Engineer: The target is a DUF302 domain-containing protein, and the binder is an antibody Fv.

Target: MEALDLLKRFDDLIKSIEIIEYNEEERVSKLKIRVLLFDNSILWVREVKIREKLIAYSYYWLRSNGKIIIGWDNAPHHREISTFPHHKHVGKNIEPSHETNLEDVLEFIHSFYFE

Starting design: VH: EVQLVESGGGLVQPGGSLRLSCAASGFTVGLYSMNWVRQAPGKGLEWVGEIYSRTKGSTTHYAESVKGRFTISRDDSKNSLYLQMNSLKTEDTAVYYCARIERRVYPGTPKRVLQSPWGQGTTVTVSS VL: DIVMTQTPLSLSVTPGQPASISCKSSQSLLYDDGNSRLNWVLQKPGQSPQRLIYETSNRDSGVPDRFSGSGSGTDFTLKISRVEAEDVGVYYCMQVYSLITFGQGTKLEIK

Structure prediction before any mutation:
Amino acid sequence: MEALDLLKRFDDLIKSIEIIEYNEEERVSKLKIRVLLFDNSILWVREVKIREKLIAYSYYWLRSNGKIIIGWDNAPHHREISTFPHHKHVGKNIEPSHETNLEDVLEFIHSFYFE
Amino acid sequence: EVQLVESGGGLVQPGGSLRLSCAASGFTVGLYSMNWVRQAPGKGLEWVGEIYSRTKGSTTHYAESVKGRFTISRDDSKNSLYLQMNSLKTEDTAVYYCARIERRVYPGTPKRVLQSPWGQGTTVTVSS
Amino acid sequence: DIVMTQTPLSLSVTPGQPASISCKSSQSLLYDDGNSRLNWVLQKPGQSPQRLIYETSNRDSGVPDRFSGSGSGTDFTLKISRVEAEDVGVYYCMQVYSLITFGQGTKLEIK
Repeated sequence: MEALDLLKRFDDLIKSIEIIEYNEEERVSKLKIRVLLFDNSILWVREVKIREKLIAYSYYWLRSNGKIIIGWDNAPHHREISTFPHHKHVGKNIEPSHETNLEDVLEFIHSFYFE
Repeated sequence: EVQLVESGGGLVQPGGSLRLSCAASGFTVGLYSMNWVRQAPGKGLEWVGEIYSRTKGSTTHYAESVKGRFTISRDDSKNSLYLQMNSLKTEDTAVYYCARIERRVYPGTPKRVLQSPWGQGTTVTVSS
Repeated sequence: DIVMTQTPLSLSVTPGQPASISCKSSQSLLYDDGNSRLNWVLQKPGQSPQRLIYETSNRDSGVPDRFSGSGSGTDFTLKISRVEAEDVGVYYCMQVYSLITFGQGTKLEIK
């Protein structure tokens, strides 16, 4: 699983990984992973791929109390954003974000902790 | 298990060029700022330059003494750092170290990450 | 560039006695998180440099508690409460606030 190989490269961040859901049928894959970071913050990883192409994603970085630090997703709910459907949630705010992937998100989080 | 290994040192004439390499293992080099530091014989440590992480745009900075002559680069596929040295001078004679130097340490960072590794060094001698 | 000035440049100490090394920066290293971006590095004879102290006062893993760092802003001190033979080498302060610069080094020897 590509996501697990990627997460191994960021083991500096990671306390534990829990696969909640993984399904692969007729070239459609669905993935839901809970990643516990060393400070007890949580990264929720949700991906849907069709023929290896990432179609829908949701990467939510939460404090231990469940409040959003940053959430990246491409759900088509924020048409006003210049990067629609791609956007990010920064606390309670919604901001532009170009299309992203798990590696970009992990690199962002890594850079927050390790300069 | 975190390790940095420099190579490519040697004897070179003034005005010549040399390329140093630094192979990293146990961590992903592109996720960190990486540095070159040198030490002339019998002298103290002198910072040469840095390359920032990929997220910070891989931006480079150099000490004034080497600016315009030295270039730092990184090859992420080989997990390696390079120092291209041109227009070498006798005062560039030194042991050259690559190092990961953290500017800030976030509270709770695991011990396995707080190693701040330096390589063993590679010797460059610039002499006629 | 930020100039780092160490004193003394050479120090000869009887085993078991304390040692103190001063480091002054040409400008404040204090960051908005209340920490000063000053590290201490030791180079033992024939070895590569290694970090002892980060952010003024935090000991790296494996560094004995006889080493302590203190200071803020522009004035910093490294203390060794009881010098041992293994402590010989050259001690550098290193600022990581803006680019990176080192002090001149303090050579510690056993008397």

Where do they meet?

Analyst: Mostly at the target's C-terminal end. The site comprises helical residues Asp12, Glu107, Phe108 and His110 through Phe114, with loop residues Phe10, Phe38 and Glu115. Binder residues carry HC or LC for heavy or light chain, numbered sequentially along each. All structures and binding effects here are computed, and none has been tested experimentally. Each variant is built on and compared with the template, the best design so far.

Engineer: Does the HC p.Tyr32His + HC p.Val113Gln variant hold the target more tightly?

Analyst: Seemingly not; its predicted grip loosens. In the template, HC Tyr32 hydrogen-bonds to target Asp12 and His110 and rests against His110 and Phe114, while HC Val113 touches target Asp12 and Phe114. The variant cannot be placed reliably, so its contacts are unknown, and neither substitution can be blamed alone.

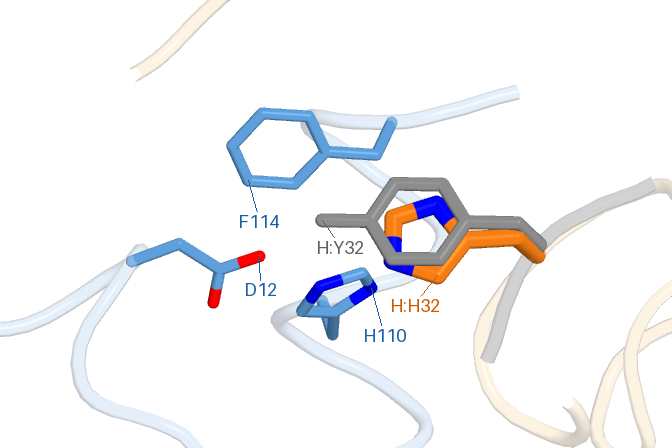
HC p.Tyr32His beside target Asp12, His110 and Phe114, with the old side chain gray, the new one orange and target residues blue. The close-ups each come from a single predicted structure, whose polar contacts are dashed; the description keeps to bonds found in a majority of the models.

Engineer: How would you tag HC p.Lys56Glu + HC p.Tyr106Phe: better, worse or tie?

Analyst: Far worse, as predicted. HC Lys56 grazes target Ser111 and Glu115, and HC Tyr106 lies against target Phe38, Phe112 and Tyr113. A new carboxylate near target Glu115 could be repelled, but with two changes and an uncertain structure, that is only an inference.

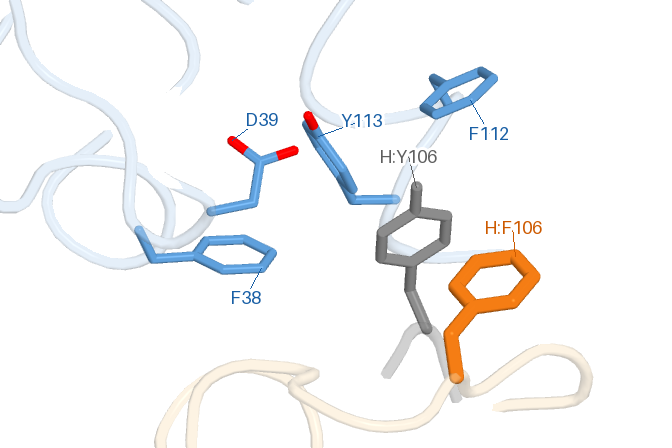
HC p.Tyr106Phe, overlaid on the template's pose, with target Phe38, Asp39, Phe112 and Tyr113.

Engineer: Is HC p.Thr109Val a stronger or weaker candidate?

Analyst: Neither; its modelled binding is equivalent, so the template stays. Threonine contacts target Phe114, and the similarly shaped valine contacts both Phe114 and Phe38. The hydroxyl appears dispensable beside these rings.

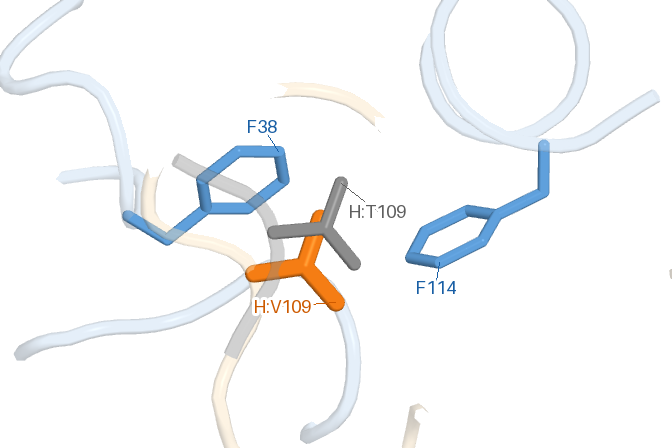
HC p.Thr109Val with target Phe38 and Phe114.

Engineer: Does HC p.Arg54Ile make the association less stable?

Analyst: Yes, it is predicted to. HC Arg54 forms a salt bridge with target Glu107, though it also sits near the like charge of target Arg9. Isoleucine cannot make that bridge, which may cost more than any relief from repulsion. The variant gives no dependable structure to check this against.

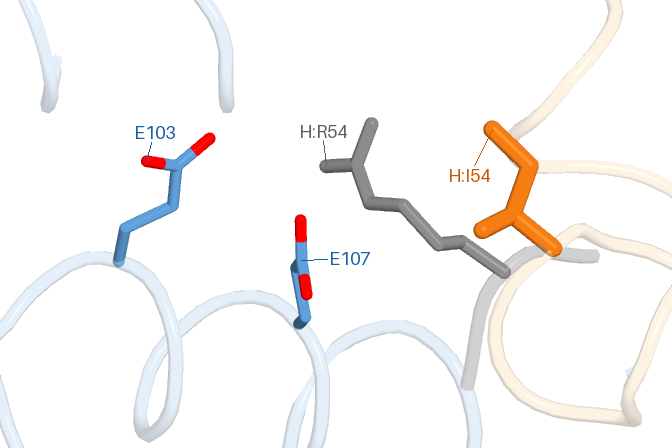
HC p.Arg54Ile with target Glu103 and Glu107.

Engineer: Does HC p.Val113Leu + LC p.Arg37Asn tighten the hold?

Analyst: Apparently not; the computed hold is looser. HC Val113 sits against target Asp12 and Phe114, while LC Arg37 just reaches target Glu115. Leucine might crowd its spot, or the positive charge might be missed, but the variant's placement is too uncertain to say.

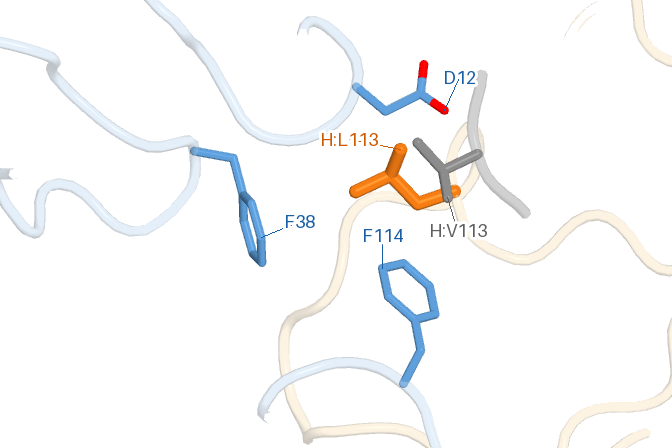
HC p.Val113Leu with target Asp12, Phe38 and Phe114.

Engineer: Better, worse or tie for HC p.Val113Asn?

Analyst: A predicted tie, so valine stays. Asparagine keeps the contacts with target Asp12 and Phe114 and adds a hydrogen bond to the Asp12 backbone. HC Leu31 also gains contact with target Glu107, and HC Arg104 with target Glu115. The cost of taking an amide out of water may cancel these gains.

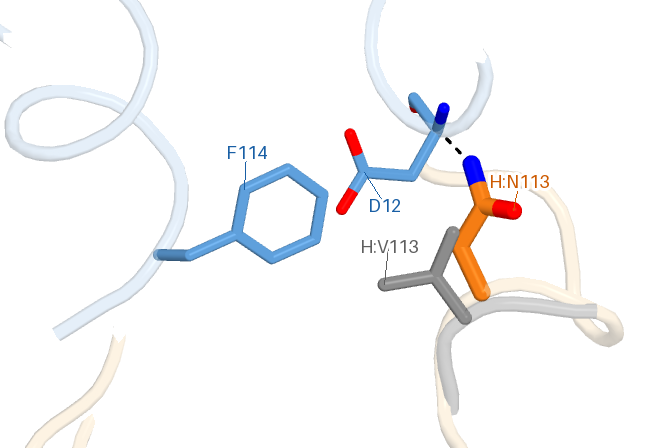
HC p.Val113Asn with target Asp12 and Phe114.

Engineer: Would HC p.Thr109Asp make a stronger or weaker candidate?

Analyst: Much weaker, by prediction. Threonine rests on target Phe114, whereas aspartate leaves no trustworthy binding arrangement. Since valine is tolerated here, the likely trouble is placing a charge against an aromatic surface.

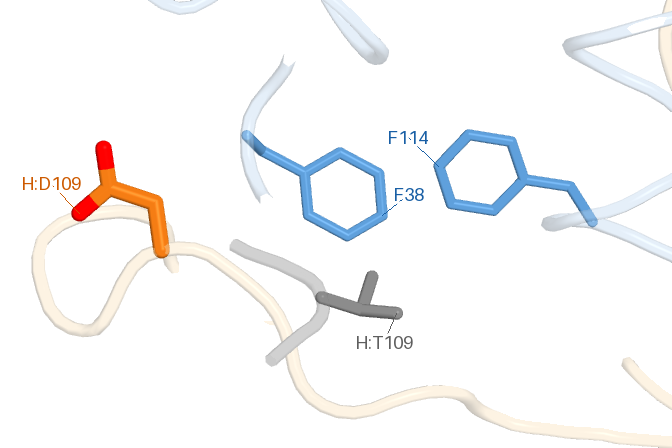
HC p.Thr109Asp, overlaid on the template's pose, with target Phe38 and Phe114.

Engineer: Does HC p.Thr55Asn + HC p.Ile101Lys destabilize the association?

Analyst: Yes, its expected stability drops. HC Thr55 hydrogen-bonds to the backbone of target Glu107 and touches Ser111, while HC Ile101 only brushes target Glu115. The new contacts cannot be assigned, so the cause could lie with either substitution or both.

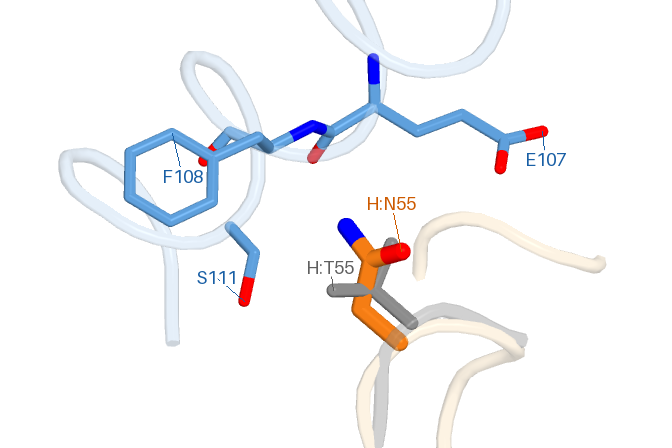
HC p.Thr55Asn with target Glu107, Phe108 and Ser111.

Engineer: Does the HC p.Tyr52Arg + HC p.Tyr106Phe variant grip more tightly?

Analyst: Seemingly yes; predicted binding improves, and it becomes the template. HC Tyr52 has no consistent target contact, but arginine lies against target Glu115 and forms a salt bridge with it. Neighbouring HC Ser53 gains hydrogen bonds to the same glutamate, and HC Arg54 is no longer close to target Arg9. HC Phe106 keeps tyrosine's contacts with target Phe38, Phe112 and Tyr113. The new polar network is a plausible cause, though this pair alone cannot establish that.

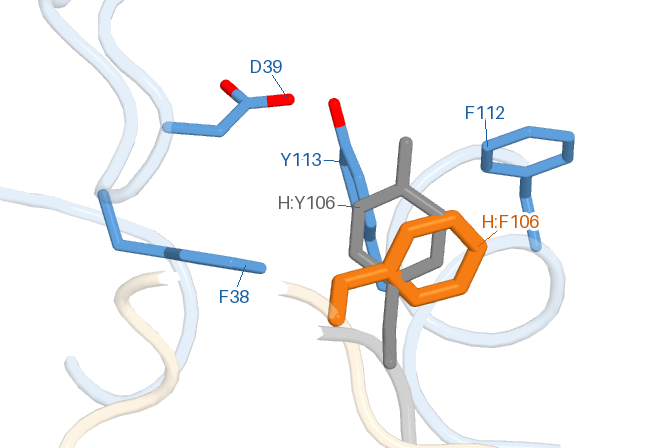
HC p.Tyr106Phe with target Phe38, Asp39, Phe112 and Tyr113.

Engineer: Which tag fits HC p.Glu102Pro: better, worse or tie?

Analyst: Better in the prediction, and it is carried forward. The glutamate makes no lasting target contact, and proline only skims target Glu115. Elsewhere, HC Ser53 gains a hydrogen bond to target Ser111 and HC Pro110 meets target Phe114, while HC Leu31 and HC Tyr32 each lose a hydrogen bond. These exchanges do not clearly explain the gain. Proline may stiffen the third HC binding loop, or removing an acid near target Glu115 may ease repulsion.

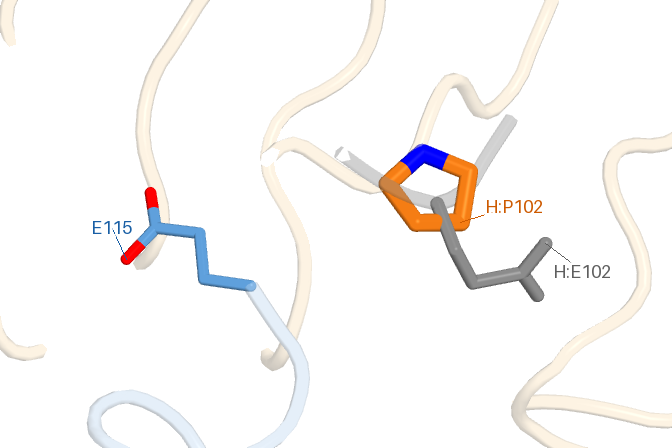
HC p.Glu102Pro with target Glu115.

Engineer: Is HC p.Tyr32Asn + HC p.Thr109Asp a stronger or weaker candidate?

Analyst: Far weaker, as modelled. HC Tyr32 leans on target His110 and Phe114, but asparagine scarcely reaches His110 and Glu115. HC Asp109 loses threonine's contact with target Phe114. The binder shifts, separating HC Phe106 from target Phe112 and HC Pro110 from target Phe38. The aspartate is already very unfavorable alone, so asparagine's share is unclear.

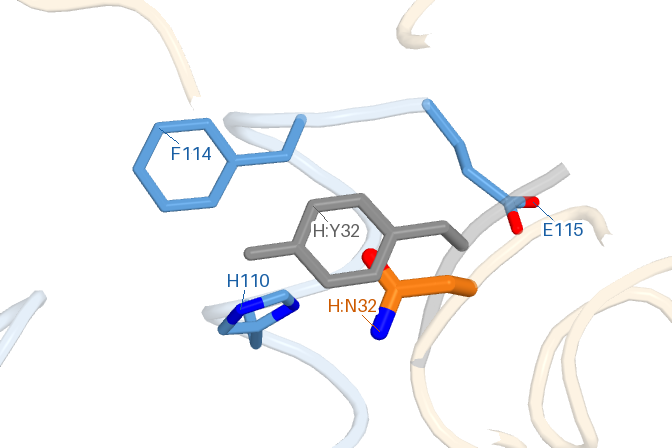
HC p.Tyr32Asn with target His110, Phe114 and Glu115.

Engineer: Does HC p.Phe106Tyr make the complex less stable?

Analyst: No, computed stability is about the same, and phenylalanine stays. Either ring nestles against target Phe38, Phe112 and Tyr113, so the hydroxyl seems to matter little. In the earlier pairs involving this position, that points to HC p.Tyr52Arg for the gain and HC p.Lys56Glu for the loss, although the backgrounds differ.

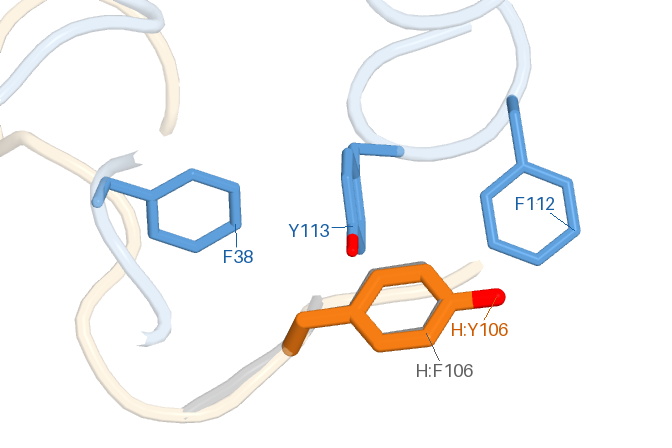
HC p.Phe106Tyr with target Phe38, Phe112 and Tyr113.

Engineer: Does HC p.Ser33Ala + HC p.Thr55Ala hold on more tightly?

Analyst: It seems so; the modelled grip tightens, and this becomes the template. HC Ala33 touches target Glu115 just as serine does. In the outgoing template, HC Thr55 contacts target Glu107 and Phe108 and hydrogen-bonds to Ser111, whereas alanine keeps only the Glu107 contact. The contacts alone do not explain the improvement.

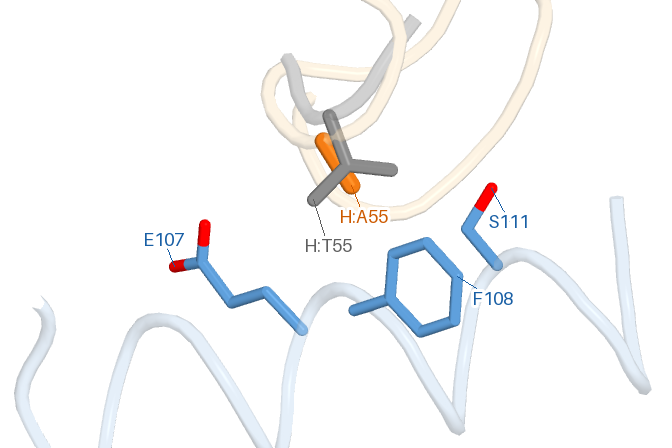
HC p.Thr55Ala with target Glu107, Phe108 and Ser111.

Engineer: And HC p.Ala33Ser: better, worse or tie?

Analyst: A tie in predicted binding, so alanine stays. Both side chains touch target Glu115. Since restoring serine costs little, HC p.Thr55Ala probably accounts for the preceding gain, perhaps because a smaller side chain fits more easily against the helix.

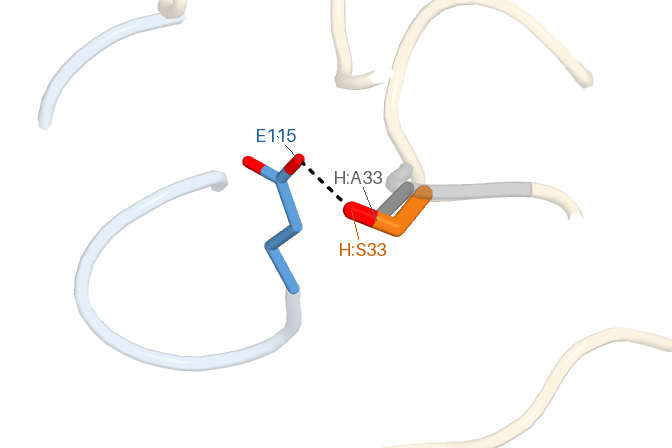
HC p.Ala33Ser with target Glu115.

Engineer: Which design ranks best overall?

Analyst: The one carrying HC p.Ser33Ala + HC p.Tyr52Arg + HC p.Thr55Ala + HC p.Glu102Pro + HC p.Tyr106Phe, with LC unchanged. Its predicted binding is far better than the start's, and its interface is modelled with confidence.

Its sequence: VH: EVQLVESGGGLVQPGGSLRLSCAASGFTVGLYAMNWVRQAPGKGLEWVGEIRSRAKGSTTHYAESVKGRFTISRDDSKNSLYLQMNSLKTEDTAVYYCARIPRRVFPGTPKRVLQSPWGQGTTVTVSS VL: DIVMTQTPLSLSVTPGQPASISCKSSQSLLYDDGNSRLNWVLQKPGQSPQRLIYETSNRDSGVPDRFSGSGSGTDFTLKISRVEAEDVGVYYCMQVYSLITFGQGTKLEIK

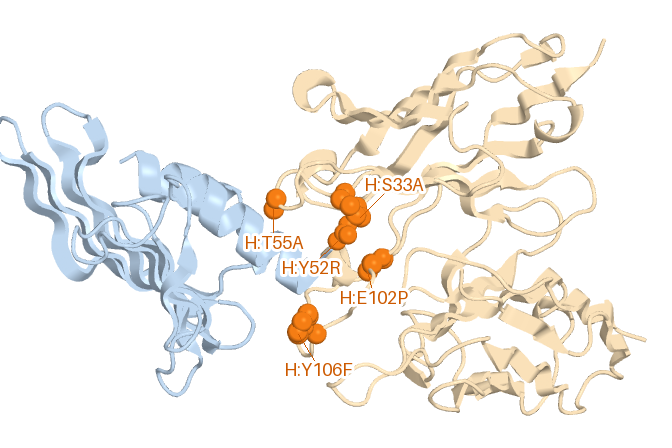
The whole final complex, with the target pale blue, the binder pale orange and side chains that differ from the start as orange spheres.

Engineer: What does this target want from a binder?

Analyst: The predictions favor an HC-led interface with positive charges facing the target's acids: HC Arg52 at Glu115, HC Arg54 at Glu107 and HC Arg112 at Asp12. HC Ser53 and the backbone of HC Arg103 add hydrogen bonds to target Glu115.

For the target's aromatic surface, they favor uncharged partners. That means phenylalanine or tyrosine at HC 106, threonine or valine at HC 109, and valine or asparagine at HC 113, with HC Pro110 alongside and HC Leu31 and HC Tyr32 covering target His110. They also prefer alanine at HC 55 and proline at HC 102, and accept alanine or serine at HC 33.

They argue against aspartate at HC 109 and against trading HC Arg54 for isoleucine. Glutamate at HC 56 and smaller polar replacements for HC Tyr32 also look risky, though that evidence comes only from paired substitutions.